# Tuning a minibinder against death-associated inhibitor of apoptosis 1-like

The target is the death-associated inhibitor of apoptosis 1-like protein of Anneissia japonica.

Target sequence: MQKEIMQRTATFPKFEDEEDRVKTFRYWPHDRPDGRSMSEAGFFYGGFEDNARCFFCGRSLCQWEPDDLPLSEHAEHGSSCLWLRRKTKETLISKIYFASEFGFDSDVIAKVVSDHLEKKGQVFSLTNE

Starting binder: MSKIIRLIIEFIKSILSGDQEGGAKLLFEILDNFTESNREKFKEKMKKFDPNNSEEIREFLEEIEEMLN

This is the structural model for those sequences.
Amino acid sequence: MQKEIMQRTATFPKFEDEEDRVKTFRYWPHDRPDGRSMSEAGFFYGGFEDNARCFFCGRSLCQWEPDDLPLSEHAEHGSSCLWLRRKTKETLISKIYFASEFGFDSDVIAKVVSDHLEKKGQVFSLTNE
Amino acid sequence: MSKIIRLIIEFIKSILSGDQEGGAKLLFEILDNFTESNREKFKEKMKKFDPNNSEEIREFLEEIEEMLN
Repeated sequence: MQKEIMQRTATFPKFEDEEDRVKTFRYWPHDRPDGRSMSEAGFFYGGFEDNARCFFCGRSLCQWEPDDLPLSEHAEHGSSCLWLRRKTKETLISKIYFASEFGFDSDVIAKVVSDHLEKKGQVFSLTNE
Repeated sequence: MSKIIRLIIEFIKSILSGDQEGGAKLLFEILDNFTESNREKFKEKMKKFDPNNSEEIREFLEEIEEMLN
């Protein structure tokens, strides 16, 4: 039996609060992605080049480009991060709520969610975790 | 023209044509391109215009472009 081994505690607990992560981007060298969007994706800035690290899994990403979507980049390179898995689920739920509030039928939303999860292949699973 | 503006134009078209599945897919893609704060701003701006009014659509798209820049 093979269960993914997922880290259950933050590598950098002092950056668990998003606002504390935002403060680290004061001297971030890019206008985009901005410090807020980076922080929402779990990243903080240690002050070296454009390296950003996830507070939870500790993964470092660099060579950021203006159109990069930080949460998507984190997901593409850090699929074993438990915090990222939870964040991705929360984001999906928020999108579902937004679409429902906008007036889309629940059956339509469910279809779109199903297609979206199939295409990404890395979005949260509702199977036994 | 930015990718997000193109997506929004296609979204408005899908709403006007009644394509619910296409519209919902486009909305999900639009939201993926926004931070949470920009999503809230987008939501508020969506409430302010009539999608059947081309002048209001133009003004809305200009506001979104300004928001992104």

Every structure and binding effect here is a computer prediction, not a measurement.

## Trial 1: R39Q + E66V

With R39Q + E66V, predicted binding is essentially unchanged, so the starting design remains the current lead. In binder helix 3, R39 only grazes target T91 and F98, and glutamine is similarly marginal against target S94. Binder position 66, in helix 4, has no lasting contact with either side chain, so there is probably little to lose.

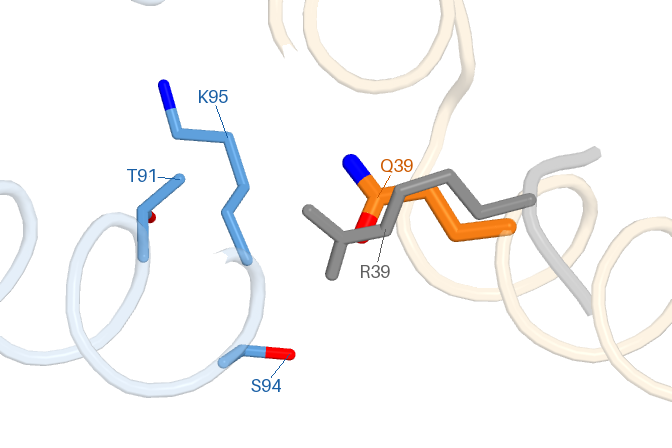
R39Q near target T91, S94 and K95, with the old side chain gray, the new one orange and target residues blue. Only one of the repeated predictions is pictured each time, with dashes for its possible hydrogen bonds; the text counts only contacts that most of the models share.

## Trial 2: F11P + A24M + M46Q

F11P + A24M + M46Q gives a large predicted loss. In the current lead, binder F11 rests against target F102 and F104, A24 against F104, and M46 against F102. The variant cannot be placed reliably on the target. Proline may disrupt helix 1, methionine may crowd position 24, and glutamine is a more polar partner for an aromatic ring, but their effects cannot be separated.

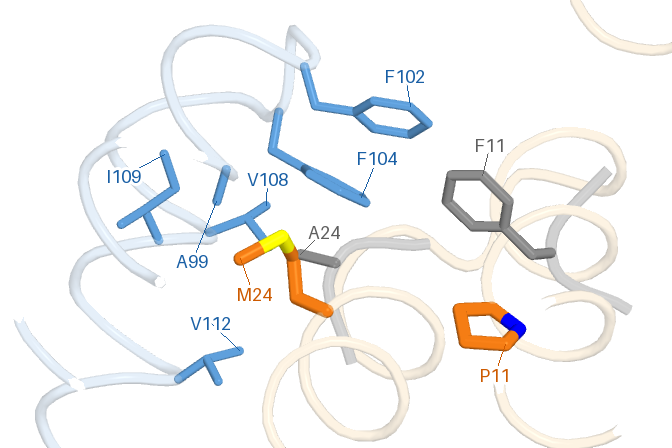
A24M and F11P with target residues including F102, F104 and I109.

## Trial 3: N33R

N33R comes out ahead in the prediction and becomes the current lead. The asparagine, at the end of binder helix 2, hardly reaches target L69, whereas arginine lies against it. The likely benefit is reach: arginine's long hydrocarbon stem can cover a leucine while its charged tip stays in water.

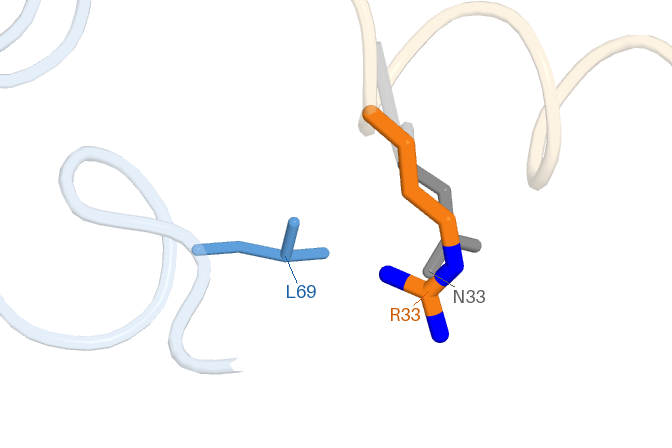
N33R beside target L69.

## Trial 4: I15R + Q20N

The calculation finds little difference with I15R + Q20N, and neither swap is kept. Binder I15 nestles against target F102 and F104, which arginine only brushes. Shortening binder Q20 preserves contact with target V108 but gives up F104. New contacts from binder L27 to target F102 and binder T35 to target E40 may compensate.

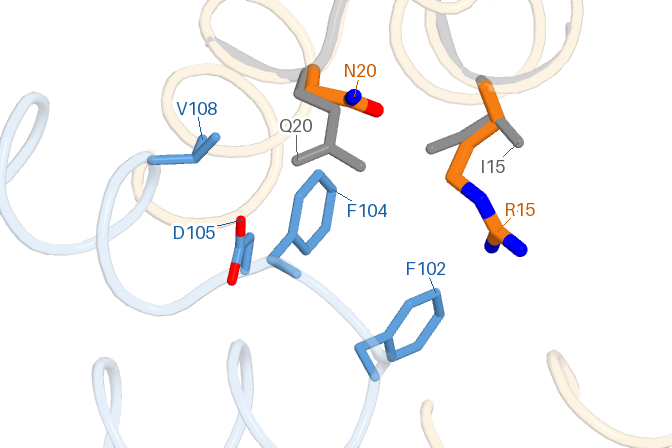
Q20N and I15R near target F102, F104, D105 and V108.

## Trial 5: D32S + E36H + K43E

Predicted binding is reduced by D32S + E36H + K43E, so the set is dropped. Each swap removes a salt bridge: binder D32 to target K95, binder E36 to target K87, and binder K43 to target E101. Binder K47 takes over the pairing with E101, while binder F28 loses target V112. Poorer charge matching is a plausible cause, though no swap is isolated here.

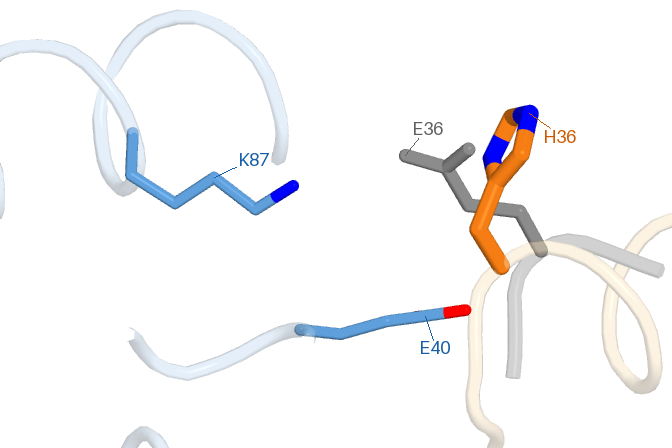
E36H beside target E40 and K87.

## Trial 6: F28H + F42Y

F28H + F42Y is strongly disfavored by the calculation. Binder F28, in helix 2, sits among target K95, I96, V112 and V113, and binder F42 leans on target F98. No dependable bound structure emerges for the variant. A smaller, polar histidine probably suits the greasy site around F28 poorly, although tyrosine's added hydroxyl could also contribute.

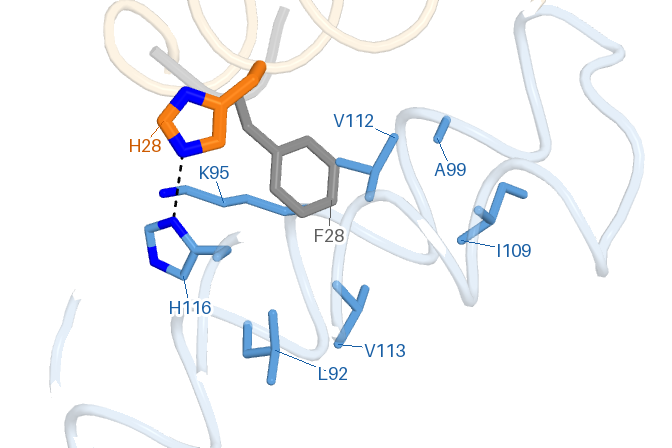
F28H amid target residues including K95, I109, V112 and V113.

## Trial 7: Q20Y + L27F + F28K

Q20Y + L27F + F28K comes out far behind in the prediction, with no trustworthy placement. All lie in binder helix 2, where Q20 meets target F104 and V108, and L27 meets target F98, A99 and F104. Burying lysine's charge in place of binder F28 should be costly, but the new rings might also overcrowd the interface.

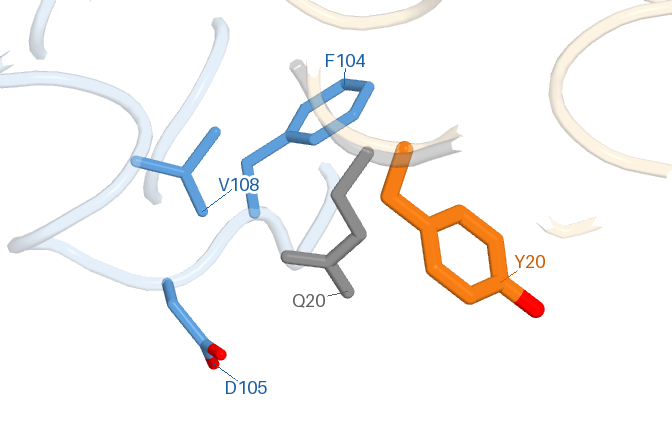
Q20Y, with the variant laid onto the earlier design's pose, near target F104, D105 and V108.

## Trial 8: G23A + A24V + R39A

G23A + A24V + R39A brings a predicted gain, and all three join N33R in the current lead. In binder helix 2, A23 settles against target F104, which glycine scarcely reached, and V24 keeps F104 while adding target I109 and V112. Binder A39 gives up arginine's faint contacts.

Elsewhere, binder K43 gains a hydrogen bond to target S94, while binder F11, L27 and L31 each lose some aromatic contact. Better filling of the hydrophobic surface may explain the net gain, as may alanine's greater helix propensity than glycine's. The credit belongs to the set.

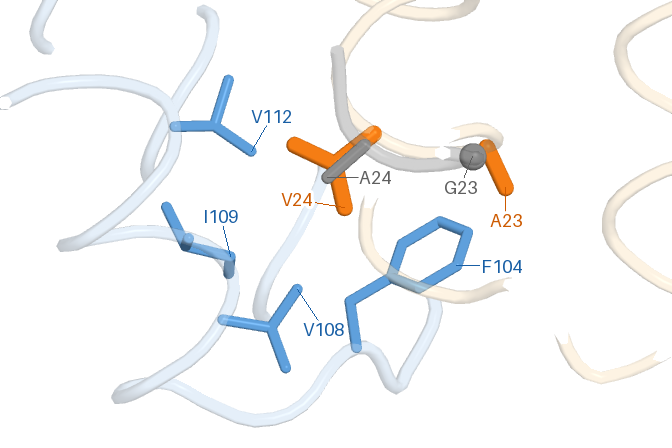
A24V and G23A with target F104, V108, I109 and V112.

## Trial 9: K25S

K25S leaves predicted binding about level and is not carried forward. Binder K25 lies against target V112, which the shorter serine only skims, and binder E21 picks up target V108. The lysine's contact appears dispensable.

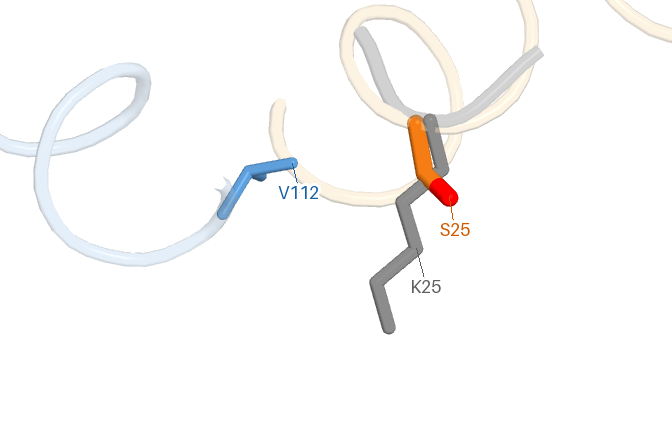
K25S beside target V112.

## Trial 10: E36H

On its own, E36H produces a predicted loss. Binder E36, at the start of helix 3, forms a salt bridge with target K87 and meets target E40 through packing and a backbone hydrogen bond. Histidine holds none of these steadily. The glutamate's interactions apparently outweigh any repulsion from the nearby target acids E18 and E40.

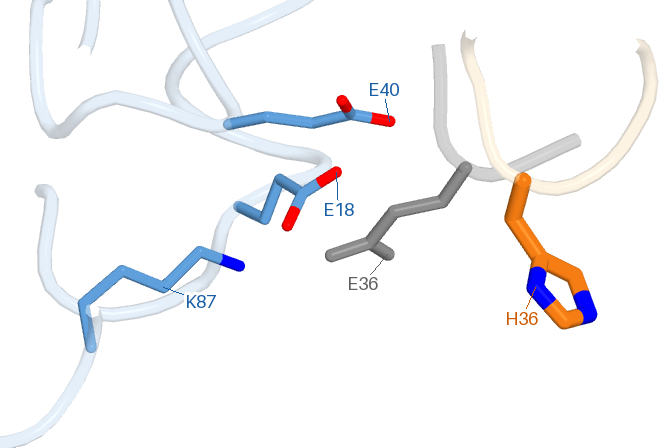
E36H with target E18, E40 and K87.

## Trial 11: A39Q + F60A

The calculation disfavors A39Q + F60A. Binder Q39 makes only glancing contact with target S94 and F98, and position 60 in helix 4 stays off the target, so direct contacts do not explain the result. Since glutamine was tolerated in trial 1, one possibility is that removing the phenylalanine loosens the binder's own fold.

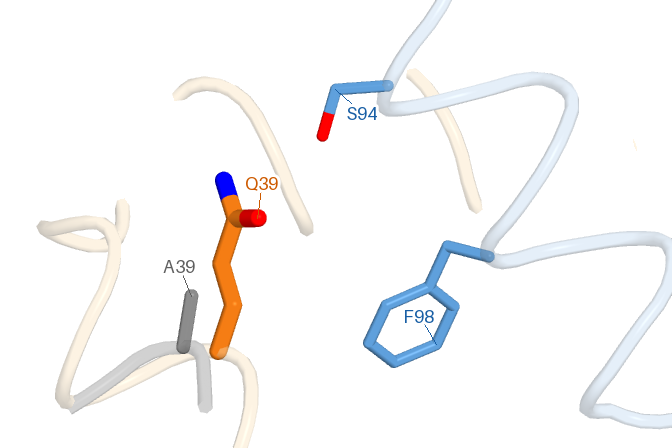
A39Q near target S94 and F98.

## Trial 12: L31Y + E36Y

Predicted binding falls sharply with L31Y + E36Y. At binder position 31, tyrosine extends leucine's contact with target K95 to S94 and F98 as well. However, binder Y36 lets go of target K87 and E40, and binder F28 loses target I96. The missing salt bridge probably contributes, and the bulky Y31 may disturb its neighbor's seating despite touching more of the target.

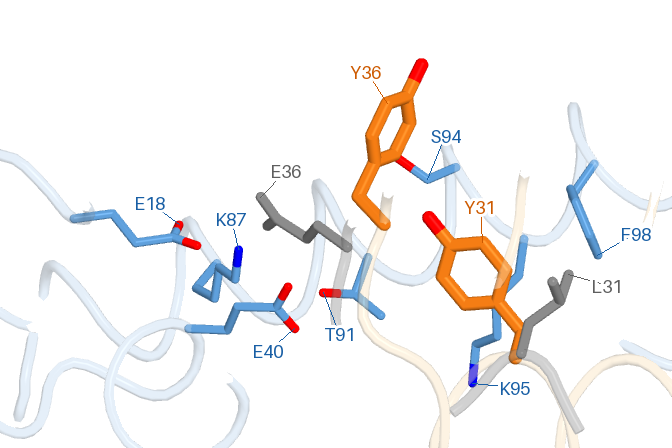
L31Y and E36Y with target residues including E40, K87, K95 and F98.

## Trial 13: E21V + K25S

E21V + K25S roughly ties with the current lead in the prediction and is not adopted. Binder E21 rests on target K111 but sits near the like charge of target D115. Valine removes that charge and touches the target only lightly, while binder S25 again skims target V112. Less repulsion may offset less packing, or both positions may simply matter little.

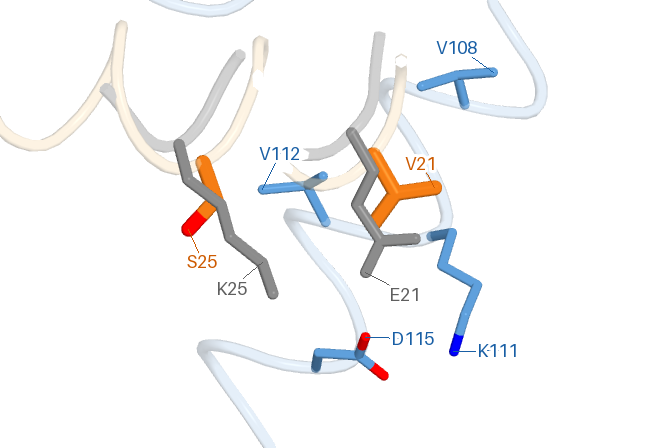
E21V and K25S near target V108, K111, V112 and D115.

## Trial 14: V24A + L27V + E36V

A large predicted loss follows from V24A + L27V + E36V, and the bound arrangement becomes uncertain. The swaps shrink binder V24, which covers target F104, I109 and V112, and binder L27, which covers target F98 and A99. They also remove the charge that pairs with target K87. Weakening the hydrophobic center and a polar anchor together is probably too much.

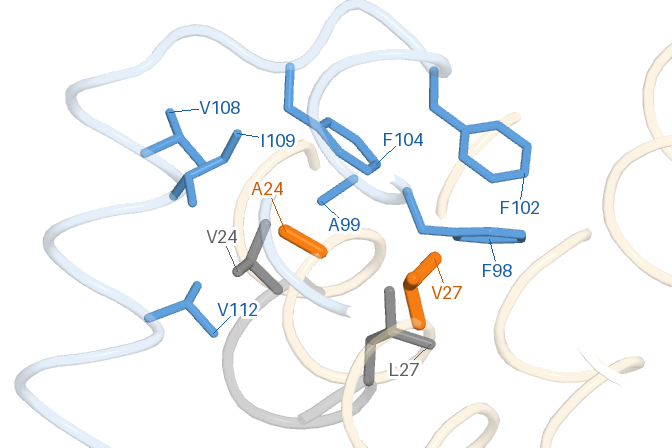
V24A and L27V with target residues including F98, A99, F104 and V112.

## Trial 15: F11I + E21R + E36V

F11I + E21R + E36V comes out behind in the prediction. Binder I11 loses the phenylalanine's contact with target F104, and binder R21 brings a positive charge close to target K111. Binder V36 retains the packing and backbone hydrogen bond with target E40 but cannot pair with target K87. This fits a role for that salt bridge, though any of the swaps could contribute.

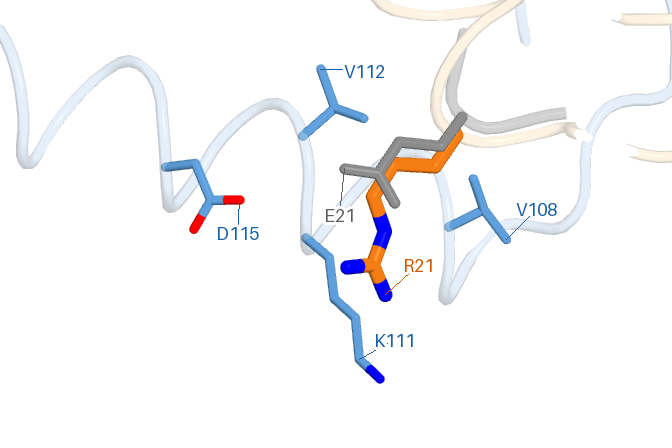
E21R near target V108, K111, V112 and D115.

## Trial 16: I8V + K47R

Predicted binding is improved by I8V + K47R, and both enter the current lead. In binder helix 3, R47 preserves lysine's salt bridge with target E101 and also lies against target F98. Arginine's flat, charged group suits an acid next to an aromatic ring, making it the likelier contributor. Binder position 8 has no stable target contact before or after, but an effect within the fold remains possible.

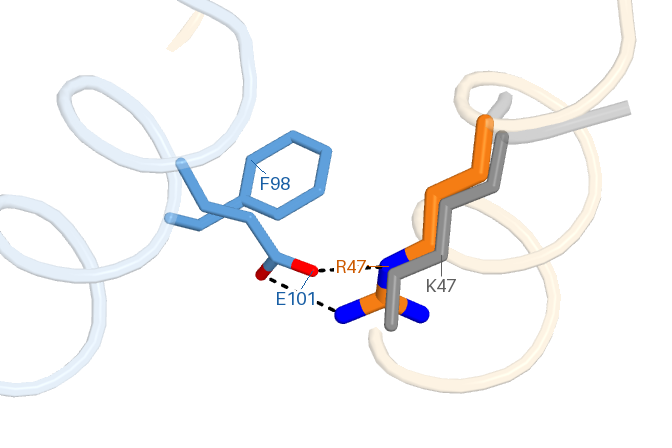
K47R beside target F98 and E101.

## Trial 17: A23M

A23M is disfavored by the calculation, so alanine stays. Both side chains meet target F104, but with methionine, binder I15 loses target F102. The longer side chain may nudge the neighboring helix out of position.

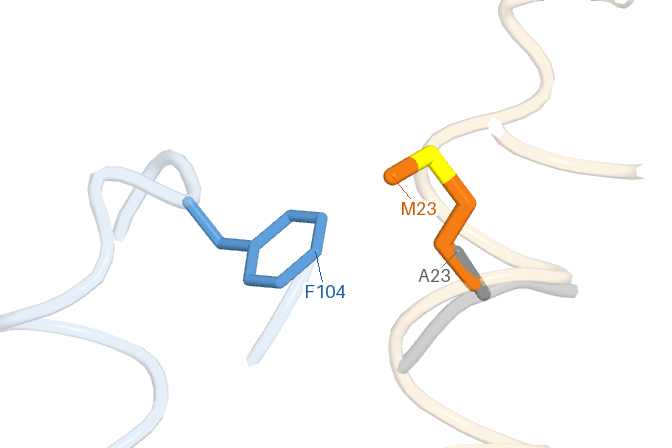
A23M beside target F104.

## The resulting design and what the target wants

The best design is that of trial 16, carrying I8V + G23A + A24V + N33R + R39A + K47R. Its predicted binding is far better than the starting design's, and its interface is modelled with confidence.

Final binder: MSKIIRLVIEFIKSILSGDQEGAVKLLFEILDRFTESNAEKFKEKMRKFDPNNSEEIREFLEEIEEMLN

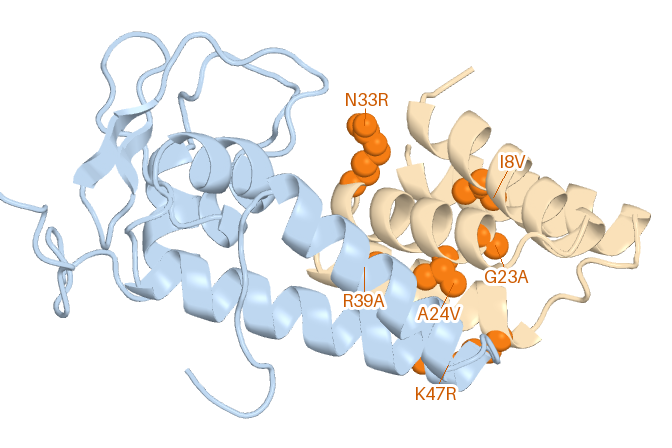
The final complex, with the target pale blue, the binder pale orange and side chains that differ from the start as orange spheres.

The predictions favor a closely fitted hydrophobic face on binder helix 2: a small alanine at 23 against target F104, valine at 24 reaching target I109 and V112, leucine at 27 over target F98 and A99, and phenylalanine at 28 among target K95, I96, V112 and V113. Binder F11, I15 and M46 flank this face and cover the target's aromatic rings. Most of this evidence comes from combined swaps.

Around that center, the calculations prefer binder arginine at 33 on target L69, glutamate at 36 paired with target K87, and probably arginine at 47 meeting target F98 and E101. Binder D32 keeps its salt bridge with target K95, while binder positions 21 and 25 look more forgiving.

On predicted evidence, avoid methionine at binder position 23 and replacement of binder E36, since every variant lacking that glutamate falls behind. Within the binder, polar or charged residues at 28, proline at 11, tyrosine at 31 and alanine at 60 also deserve caution, although each appears only alongside other swaps.